The starting design is a 94-residue minibinder that meets its target, a bacterial dinitrogenase iron-molybdenum cofactor biosynthesis protein, with several loops and strands.

Target sequence: MKPKILIPLYGSQVAPRFDLSTEVIVVNLGETLPGKREKILVLPHASPDELCRLILTEKVDVVICGGIEEEYFQYLSWKRVQVIDSVIGSSKSAIQHYRNGKLLAGAILPANTID

Starting binder sequence: GEAYLVNIIALKRDEDGKIRTIAVIMTKERVERLIEKFGLPYVVGPPVENPPPKPNEEVLPADVSDEEIEKAIEELLAKGPVRVEIRPGPYPLQ

In silico complex, binder last:
């Protein structure tokens, strides 16, 4: 079964901080129907507690994000949500690298160079 | 001239489990030089006016010396990846 992925966004990029994000993309990799593979969700204000609740209610399997505080990393892990953190790059590149089995925490995308 | 609110964000949690951020207002030319010097990945965000303080944010004065800001960036880079967020100040960039 293909996982459901959530990425906090900053424009077209993975959000630098999980705790400050107000917009996320949810990608259902197992969905083939047009218009049902992706959706954008917006929070009225930045709230990592509300974002964690959204992750659980949307039944997300994997979070791909930038910086995330230990409290939320451990909470999501305890809830069996995989967190791939410290990612730099576009959300599209992050999804593609994940699909290819090549996305690791700390990845710098899409330039594919490590500074 | 054009000024940016620049956030320099350590993506690796510190010893207290927190994400450290430096906030500083600087000219476009100055932030471009820092990005180039350190090879920093960056994003450009929407304009902002009087932003509220962010958690774990250290605010530096706009007249911070190059030596001081560069040392701060080096200290963050020694701990892990660093990302820059750039937001236009009172005047839009585009």
């Amino acid at each position: 079964m293909k996982p459901k992925i959530l990425i906090p966004l900053y424009g077209s990029q993975v959000a630098p901080r999980f705790d400050l994000s107000t917009e996320v993309i949810v990608v259902n990799l197992g969905e083939t129907l047009p218009g049902k593979r992706e959706k954008i969700l917006v929070l009225p204000h930045a709230s990592p507690d509300e974002l964690c609740r959204l992750i659980l209610t949307e039944k997300v399997d994997v979070v791909i994000c930038g910086g995330i505080e230990e409290e939320y990393f451990q909470y999501l892990s305890w809830k069996r949500v995989q967190v791939i953190d410290s990612v730099i790059g576009s959300s599209k590149s992050a999804i593609q690298h994940y699909r290819n089995g090549k996305l690791l925490a700390g990845a710098i995308l899409p330039a594919n160079t490590i500074d | 001239g054009e000024a940016y609110l620049v956030n320099i964000i350590a993506l690796k949690r510190d010893e207290d489990g927190k994400i450290r951020t430096i906030a500083v207002i600087m000219t476009k030319e100055r932030v471009e030089r820092l990005i180039e010097k350190f090879g920093l990945p960056y994003v450009v965000g929407p304009p902002v006016e009087n932003p509220p303080p962010k958690p774990n944010e250290e605010v530096l004065p706009a007249d911070v010396s190059d030596e001081e800001i560069e040392k701060a960036i080096e200290e963050l880079l020694a701990k892990g990846p660093v990302r820059v967020e750039i937001r236009p100040g009172p005047y839009p960039l585009q």

One binder loop sets L11 against target S86 and I88, and reaches target I68, E69, E70 and F73 through R13, G17, K18 and I19. Binder I9, T21 and P55 gather around target R17, with K54 on target L20. Further along, binder R83 lies over target P16 and I88, while V43, P46 and E85 meet target Y10. All structures and binding outcomes here are computed, and none has been measured. Every swap is in the binder, and target residues are labelled as such.

Round 1 tries I19->E, and computed binding drops sharply. The isoleucine lay against target R17, G67 and I68, whereas the variant cannot be placed reliably. Burying a carboxylate there is probably costly, even beside an arginine.

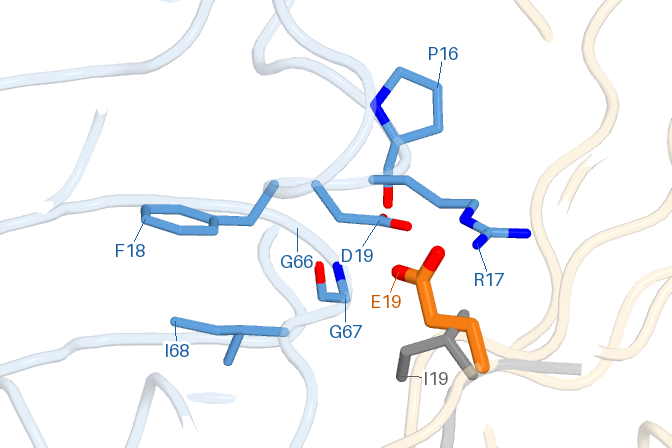
I19->E laid onto the earlier pose near target R17, G67 and I68, with the old side chain gray, the new one orange and target residues blue. In every panel, a dashed line is a polar contact in that particular model; the text counts only contacts that most of the models share.

Round 2 combines I19->H with V44->I, and the design is predicted to bind far worse. No dependable pose emerges. V44 only grazed target Y10, so the polar ring at the more engaged position 19 is the likelier cause, though the swaps are not separated.

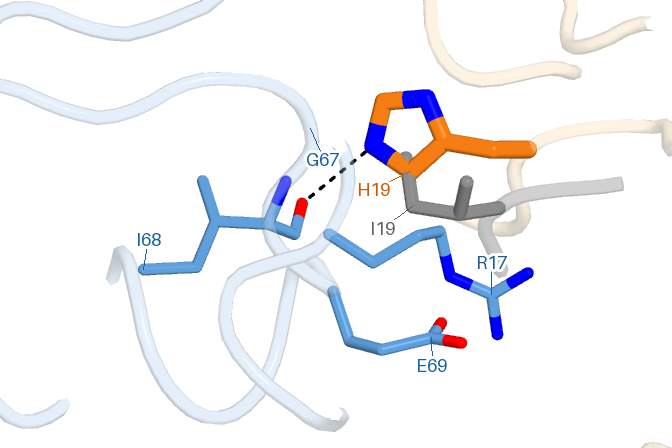
I19->H with target R17, G67, I68 and E69.

With I19->A in round 3, predicted affinity falls steeply. The pose is again uncertain. Alanine adds neither charge nor bulk, which suggests that the site needs isoleucine's nonpolar volume to fill it.

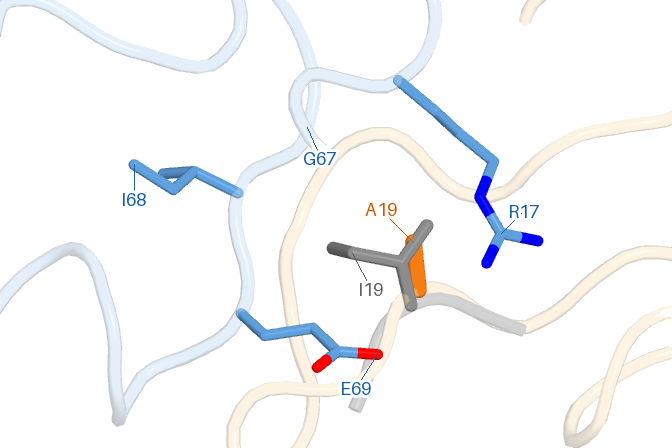
I19->A laid onto the earlier pose beside target R17, G67, I68 and E69.

Round 4 pairs G17->L with E85->D, and the modelled interface deteriorates badly. G17 made a backbone-to-backbone hydrogen bond with target E70, and E85 hydrogen-bonded to target Y10. Leucine may distort the loop, or aspartate may fall short of the tyrosine, but there is no trustworthy pose to consult.

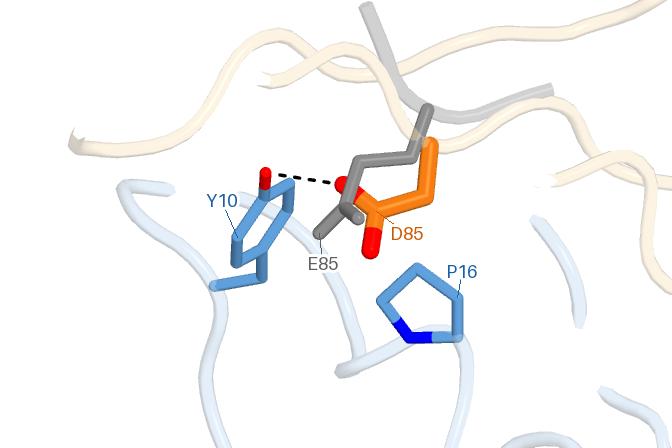
E85->D with target Y10 and P16.

In round 5, V43->I and R87->E together raise predicted affinity. Isoleucine keeps valine's contacts with target Y10 and Q13, perhaps filling the space more snugly. R87 only brushed target Y10, and the glutamate has no consistent partner. Binder P81 also picks up target G106. Neither swap can be credited alone, and both are carried forward.

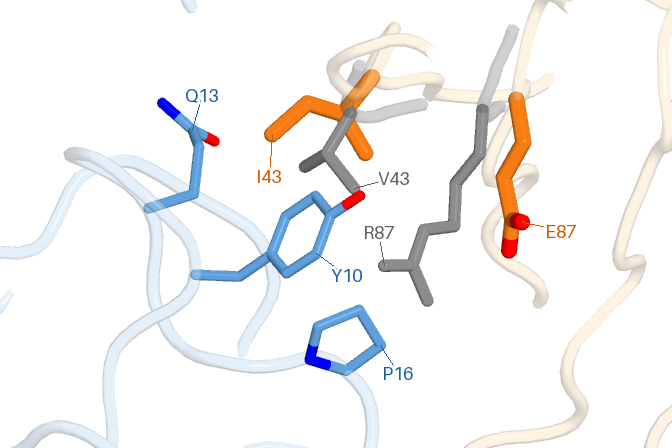
V43->I and R87->E with target Y10, Q13 and P16.

Round 6 makes N56->F, which is expected to hurt. Asparagine hydrogen-bonded to target E69, while phenylalanine merely skims that residue and target R17. The ring seems to offer too little in return for the lost bond.

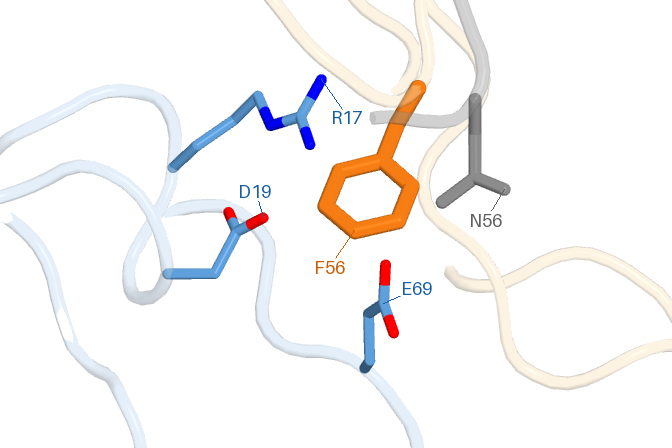
N56->F with target R17, D19 and E69.

E85->N, in round 7, leaves computed binding about level. Asparagine still rests on target Y10 without the hydrogen bond, so neither that bond nor the charge appears essential. Binder P81 loses target G106, and binder R83 loses a hydrogen bond to target Q13. The best design so far keeps E85.

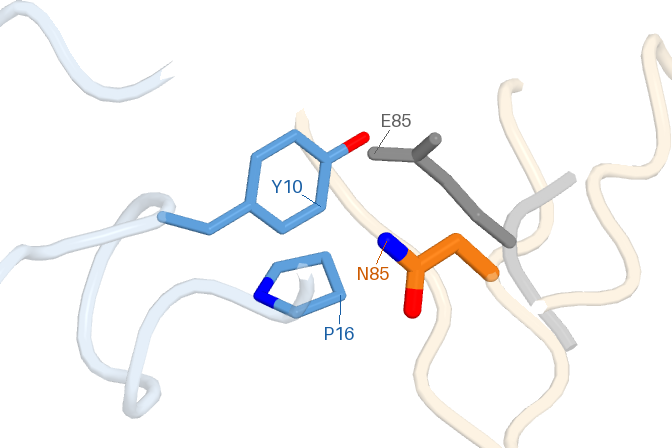
E85->N with target Y10 and P16.

Round 8 brings G17->R and N56->Q, and computed binding goes down a long way. The backbone bond to target E70 and the side-chain bond to target E69 cannot be assessed, because the placement is unreliable. Both replacements of binder G17 have now fared badly, hinting that the loop needs glycine's flexibility, though each came with a second swap.

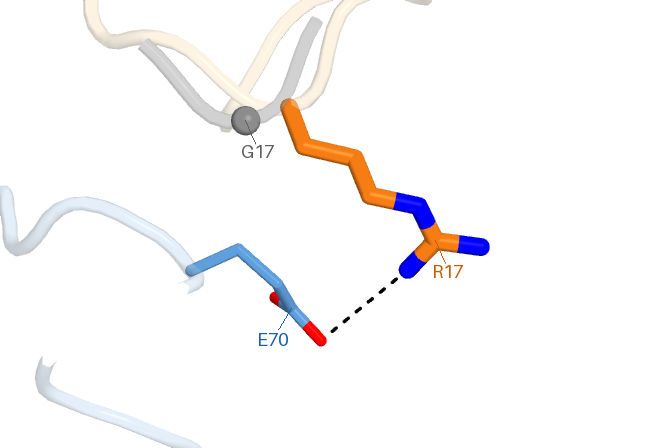
G17->R beside target E70.

Round 9 tests E87->L, and the design is predicted to bind far better. Glutamate had no regular contact, and leucine only just reaches target Y10, so the contacts do not explain a gain this large. Removing a charge beside the aromatic ring, or stabilizing the binder's strand, might contribute. L87 joins the best design so far.

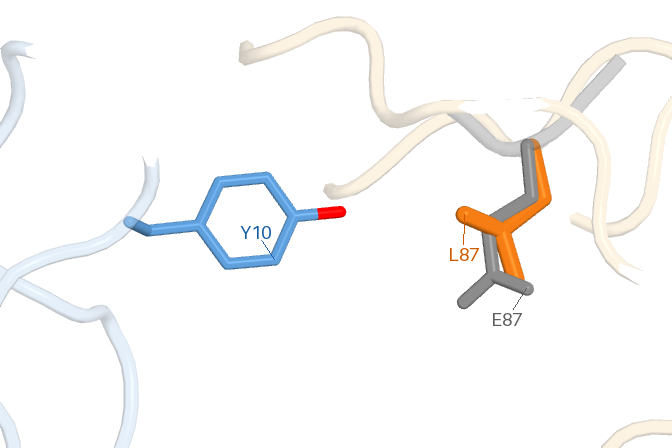
E87->L beside target Y10.

Round 10 joins L11->I to V82->A, and predicted affinity falls heavily. In the best design so far, L11 touches target P16, G67, S86 and I88, and its backbone hydrogen-bonds to target S86. Isoleucine loses that bond and touches only target S86 and I88, possibly because it branches closer to the backbone. Position 82 stays marginal to target I88, though alanine could loosen the binder's fold. The P81 contact with target G106 and the R83 bond to target Q13 also go.

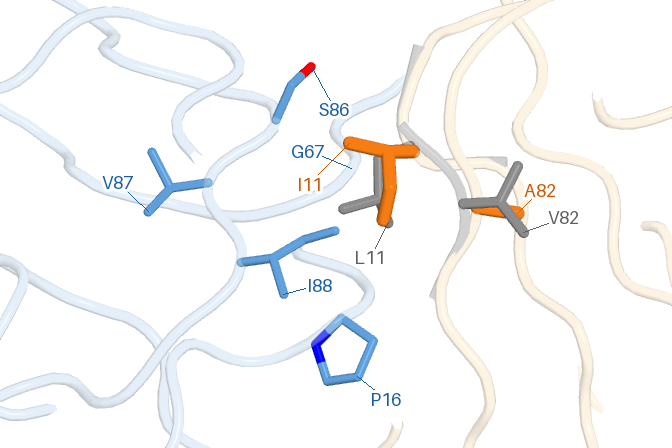
L11->I and V82->A with target P16, G67, S86, V87 and I88.

L11->Y follows in round 11, and computed binding goes down. Tyrosine keeps leucine's neighbours, adds target G66 and hydrogen-bonds to the backbone of target P16, but gives up the backbone bond to target S86. Binder K18 gains a salt bridge to target E69, while I9, N56 and P81 lose their contacts with target P16, E69 and G106, respectively. The larger ring may fit only by shifting its surroundings.

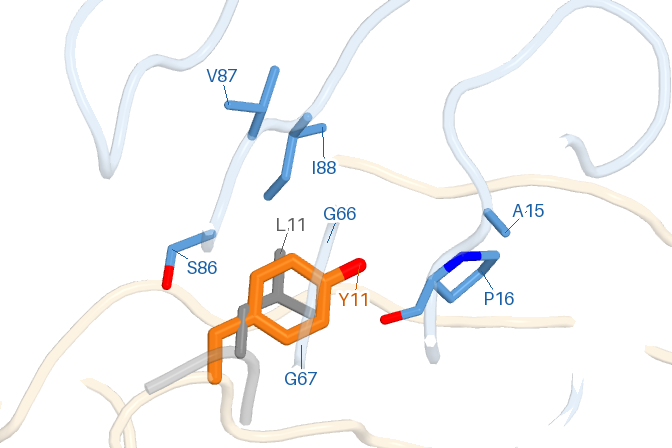
L11->Y with target P16, G66, G67, S86 and I88.

In round 12, K54->P and E85->R are expected to hurt a great deal. Proline still meets target L20, and arginine lies on target Y10 without glutamate's hydrogen bond, a loss tolerated in round 7. Binder K18 even gains the salt bridge to target E69, and I19 a backbone bond to target R17. The contacts leave the drop unexplained, although a stiffened loop or the reversed charge could be responsible.

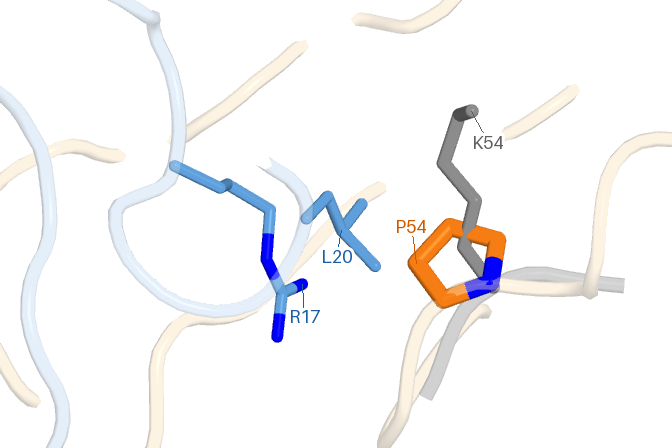
K54->P with target R17 and L20.

Round 13 introduces R13->V and P46->V, and the modelled interface deteriorates. R13 formed salt bridges with target E70 and D85, hydrogen-bonded to the backbone of target I68, and lay along target I68, E69, E70 and F73. Valine retains only target E69. Position 46 hardly reaches target Y10 before or after, so losing the long cation from an acidic patch is the more plausible cause.

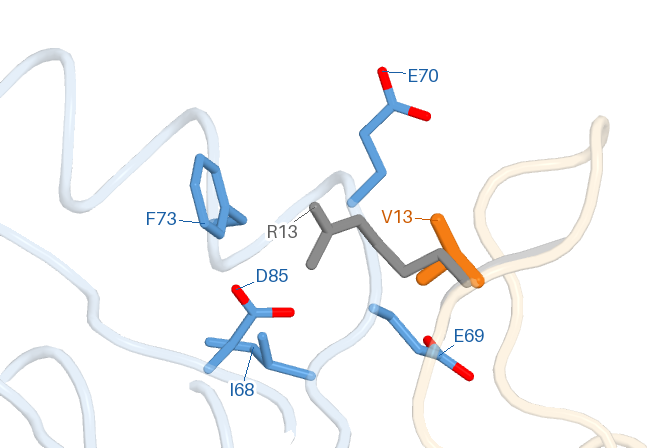
R13->V with target I68, E69, E70, F73 and D85.

Round 14 combines K54->Q with R83->Y, and computed binding goes up. Glutamine stays on target L20. Tyrosine gives up arginine's hydrogen bonds to target Q13 and the backbone of target V14, but still covers target P16 and I88, a nonpolar surface that should suit a ring. Binder I19 gains a backbone bond to target R17, P55 settles against that arginine and K18 pairs with target E69, while I9 and L11 leave target P16. The credit cannot be divided, and both swaps are kept.

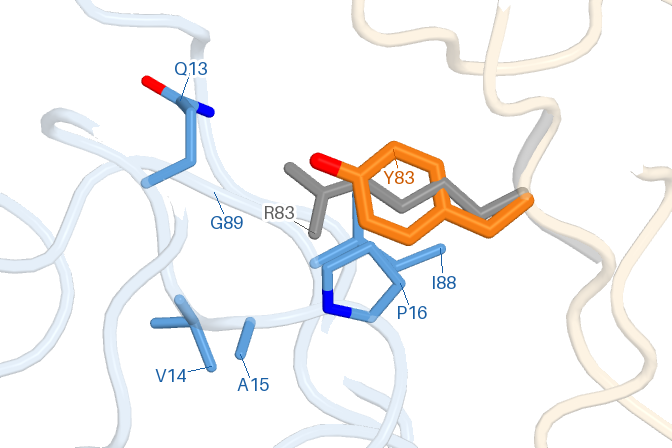
R83->Y with target Q13, V14, P16 and I88.

With K18->Y and Y83->F in round 15, predicted affinity holds roughly steady. Position 18 trades its salt bridge with target E69 for a glancing touch, and phenylalanine covers target P16 and I88 as tyrosine did. Binder I9 and L11 regain target P16, and P81 meets target S86, while I43 loses target Q13. Unless the effects cancel, both the salt bridge and the hydroxyl look dispensable. Neither swap is adopted.

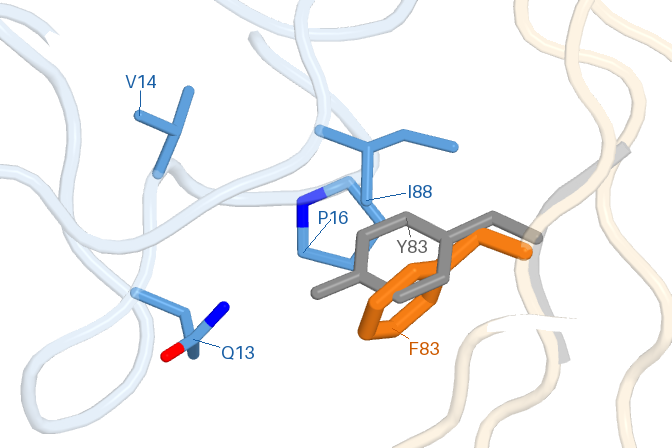
Y83->F with target Q13, V14, P16 and I88.

Round 16 tries I9->W and Y83->M, and the design is predicted to bind much worse. Tryptophan adds target P16 to isoleucine's contact with target R17, and methionine keeps target P16 and I88. However, binder I19 and P55 lose their backbone bonds to target R17, and Q54 leaves target L20. The bulky indole may disturb the arginine's surroundings, though the loss of the ring at 83 could also matter.

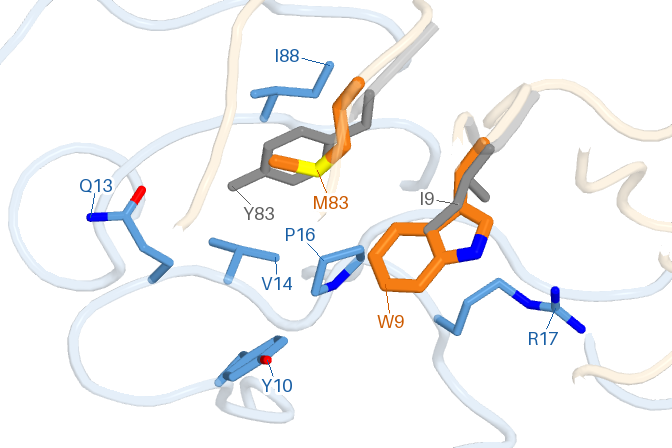
I9->W and Y83->M with target P16, R17 and I88.

I43->W, in round 17, lowers predicted affinity. Tryptophan touches target Y10 and Q13 just as isoleucine did. Binder P81 gains target S86 and I19 loses target E69, which says little about the cause. The site may simply prefer a smaller side chain.

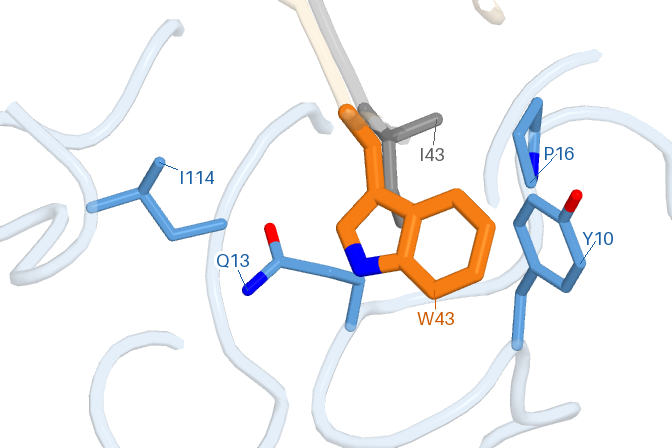
I43->W with target Y10, Q13, P16 and I114.

Round 18 pairs I19->A with P55->S, and computed binding plunges. Both original residues touched target R17 and bonded to it through their backbones, with P55 also on target L20. The variant has no credible pose. I19->A alone did comparable damage in round 3, so little can be learned about the serine.

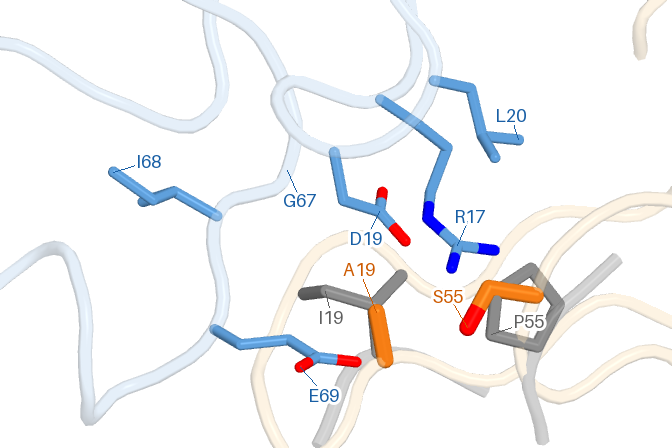
I19->A and P55->S with target R17, L20, G67, I68 and E69.

In round 19, R13->N and Q54->F make the modelled interface deteriorate severely. Asparagine hydrogen-bonds to the backbones of target I68 and E70 and touches target E69, but loses the salt bridges and target F73. Phenylalanine meets target R17 as well as L20, while that arginine loses its bond to binder I19 and its side-chain contact with P55. Binder K12 gains a salt bridge to target D85, and I19 a backbone bond to target E69, apparently without compensating. Either swap could contribute.

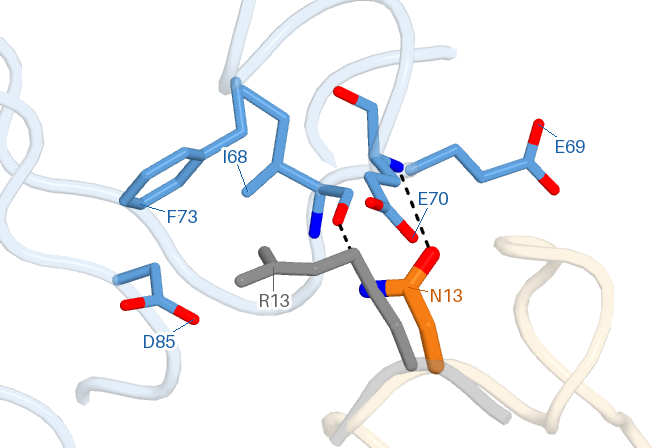
R13->N with target I68, E69, E70, F73 and D85.

The best design overall comes from round 14 and carries V43->I, K54->Q, R83->Y and R87->L. It has a confidently modelled interface and is predicted to bind far better than the start.

Final binder sequence: GEAYLVNIIALKRDEDGKIRTIAVIMTKERVERLIEKFGLPYIVGPPVENPPPQPNEEVLPADVSDEEIEKAIEELLAKGPVYVEILPGPYPLQ

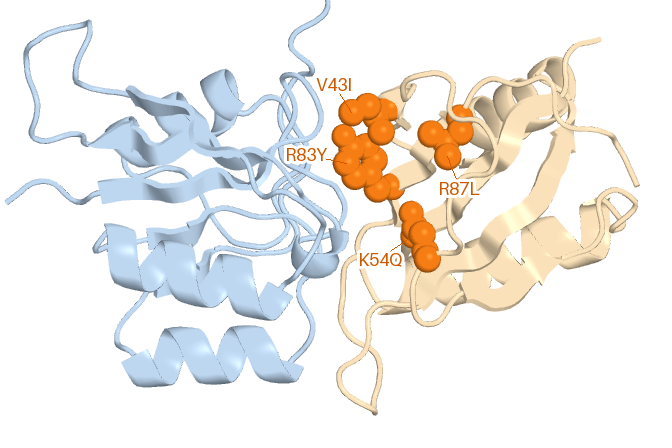
The whole final complex, with the target pale blue, the binder pale orange and the side chains that differ from the start as orange spheres.

For this target, the predictions favor a binder that preserves the loop from L11 to I19. Position 19 wants a substantial aliphatic side chain against target R17, G67 and I68, and position 11 does best with leucine beside target S86 and I88. With less certainty, because they were changed only in pairs, position 13 wants arginine to reach target E70 and D85, and position 17 wants glycine.

Around that loop, the predictions favor a hydrogen-bonding side chain at 56 for target E69, a medium-sized aliphatic residue at 43 and leucine over glutamate at 87. An aromatic ring at 83 over target P16 and I88, and glutamine at 54 on target L20, belong to the best combination but were never tested alone. Positions 18 and 85 appear to tolerate some change. The swaps to avoid are acidic or small residues at 19, large rings at 11, 43 and 56, and probably extra bulk at 9 that disturbs the backbone hydrogen bonds to target R17.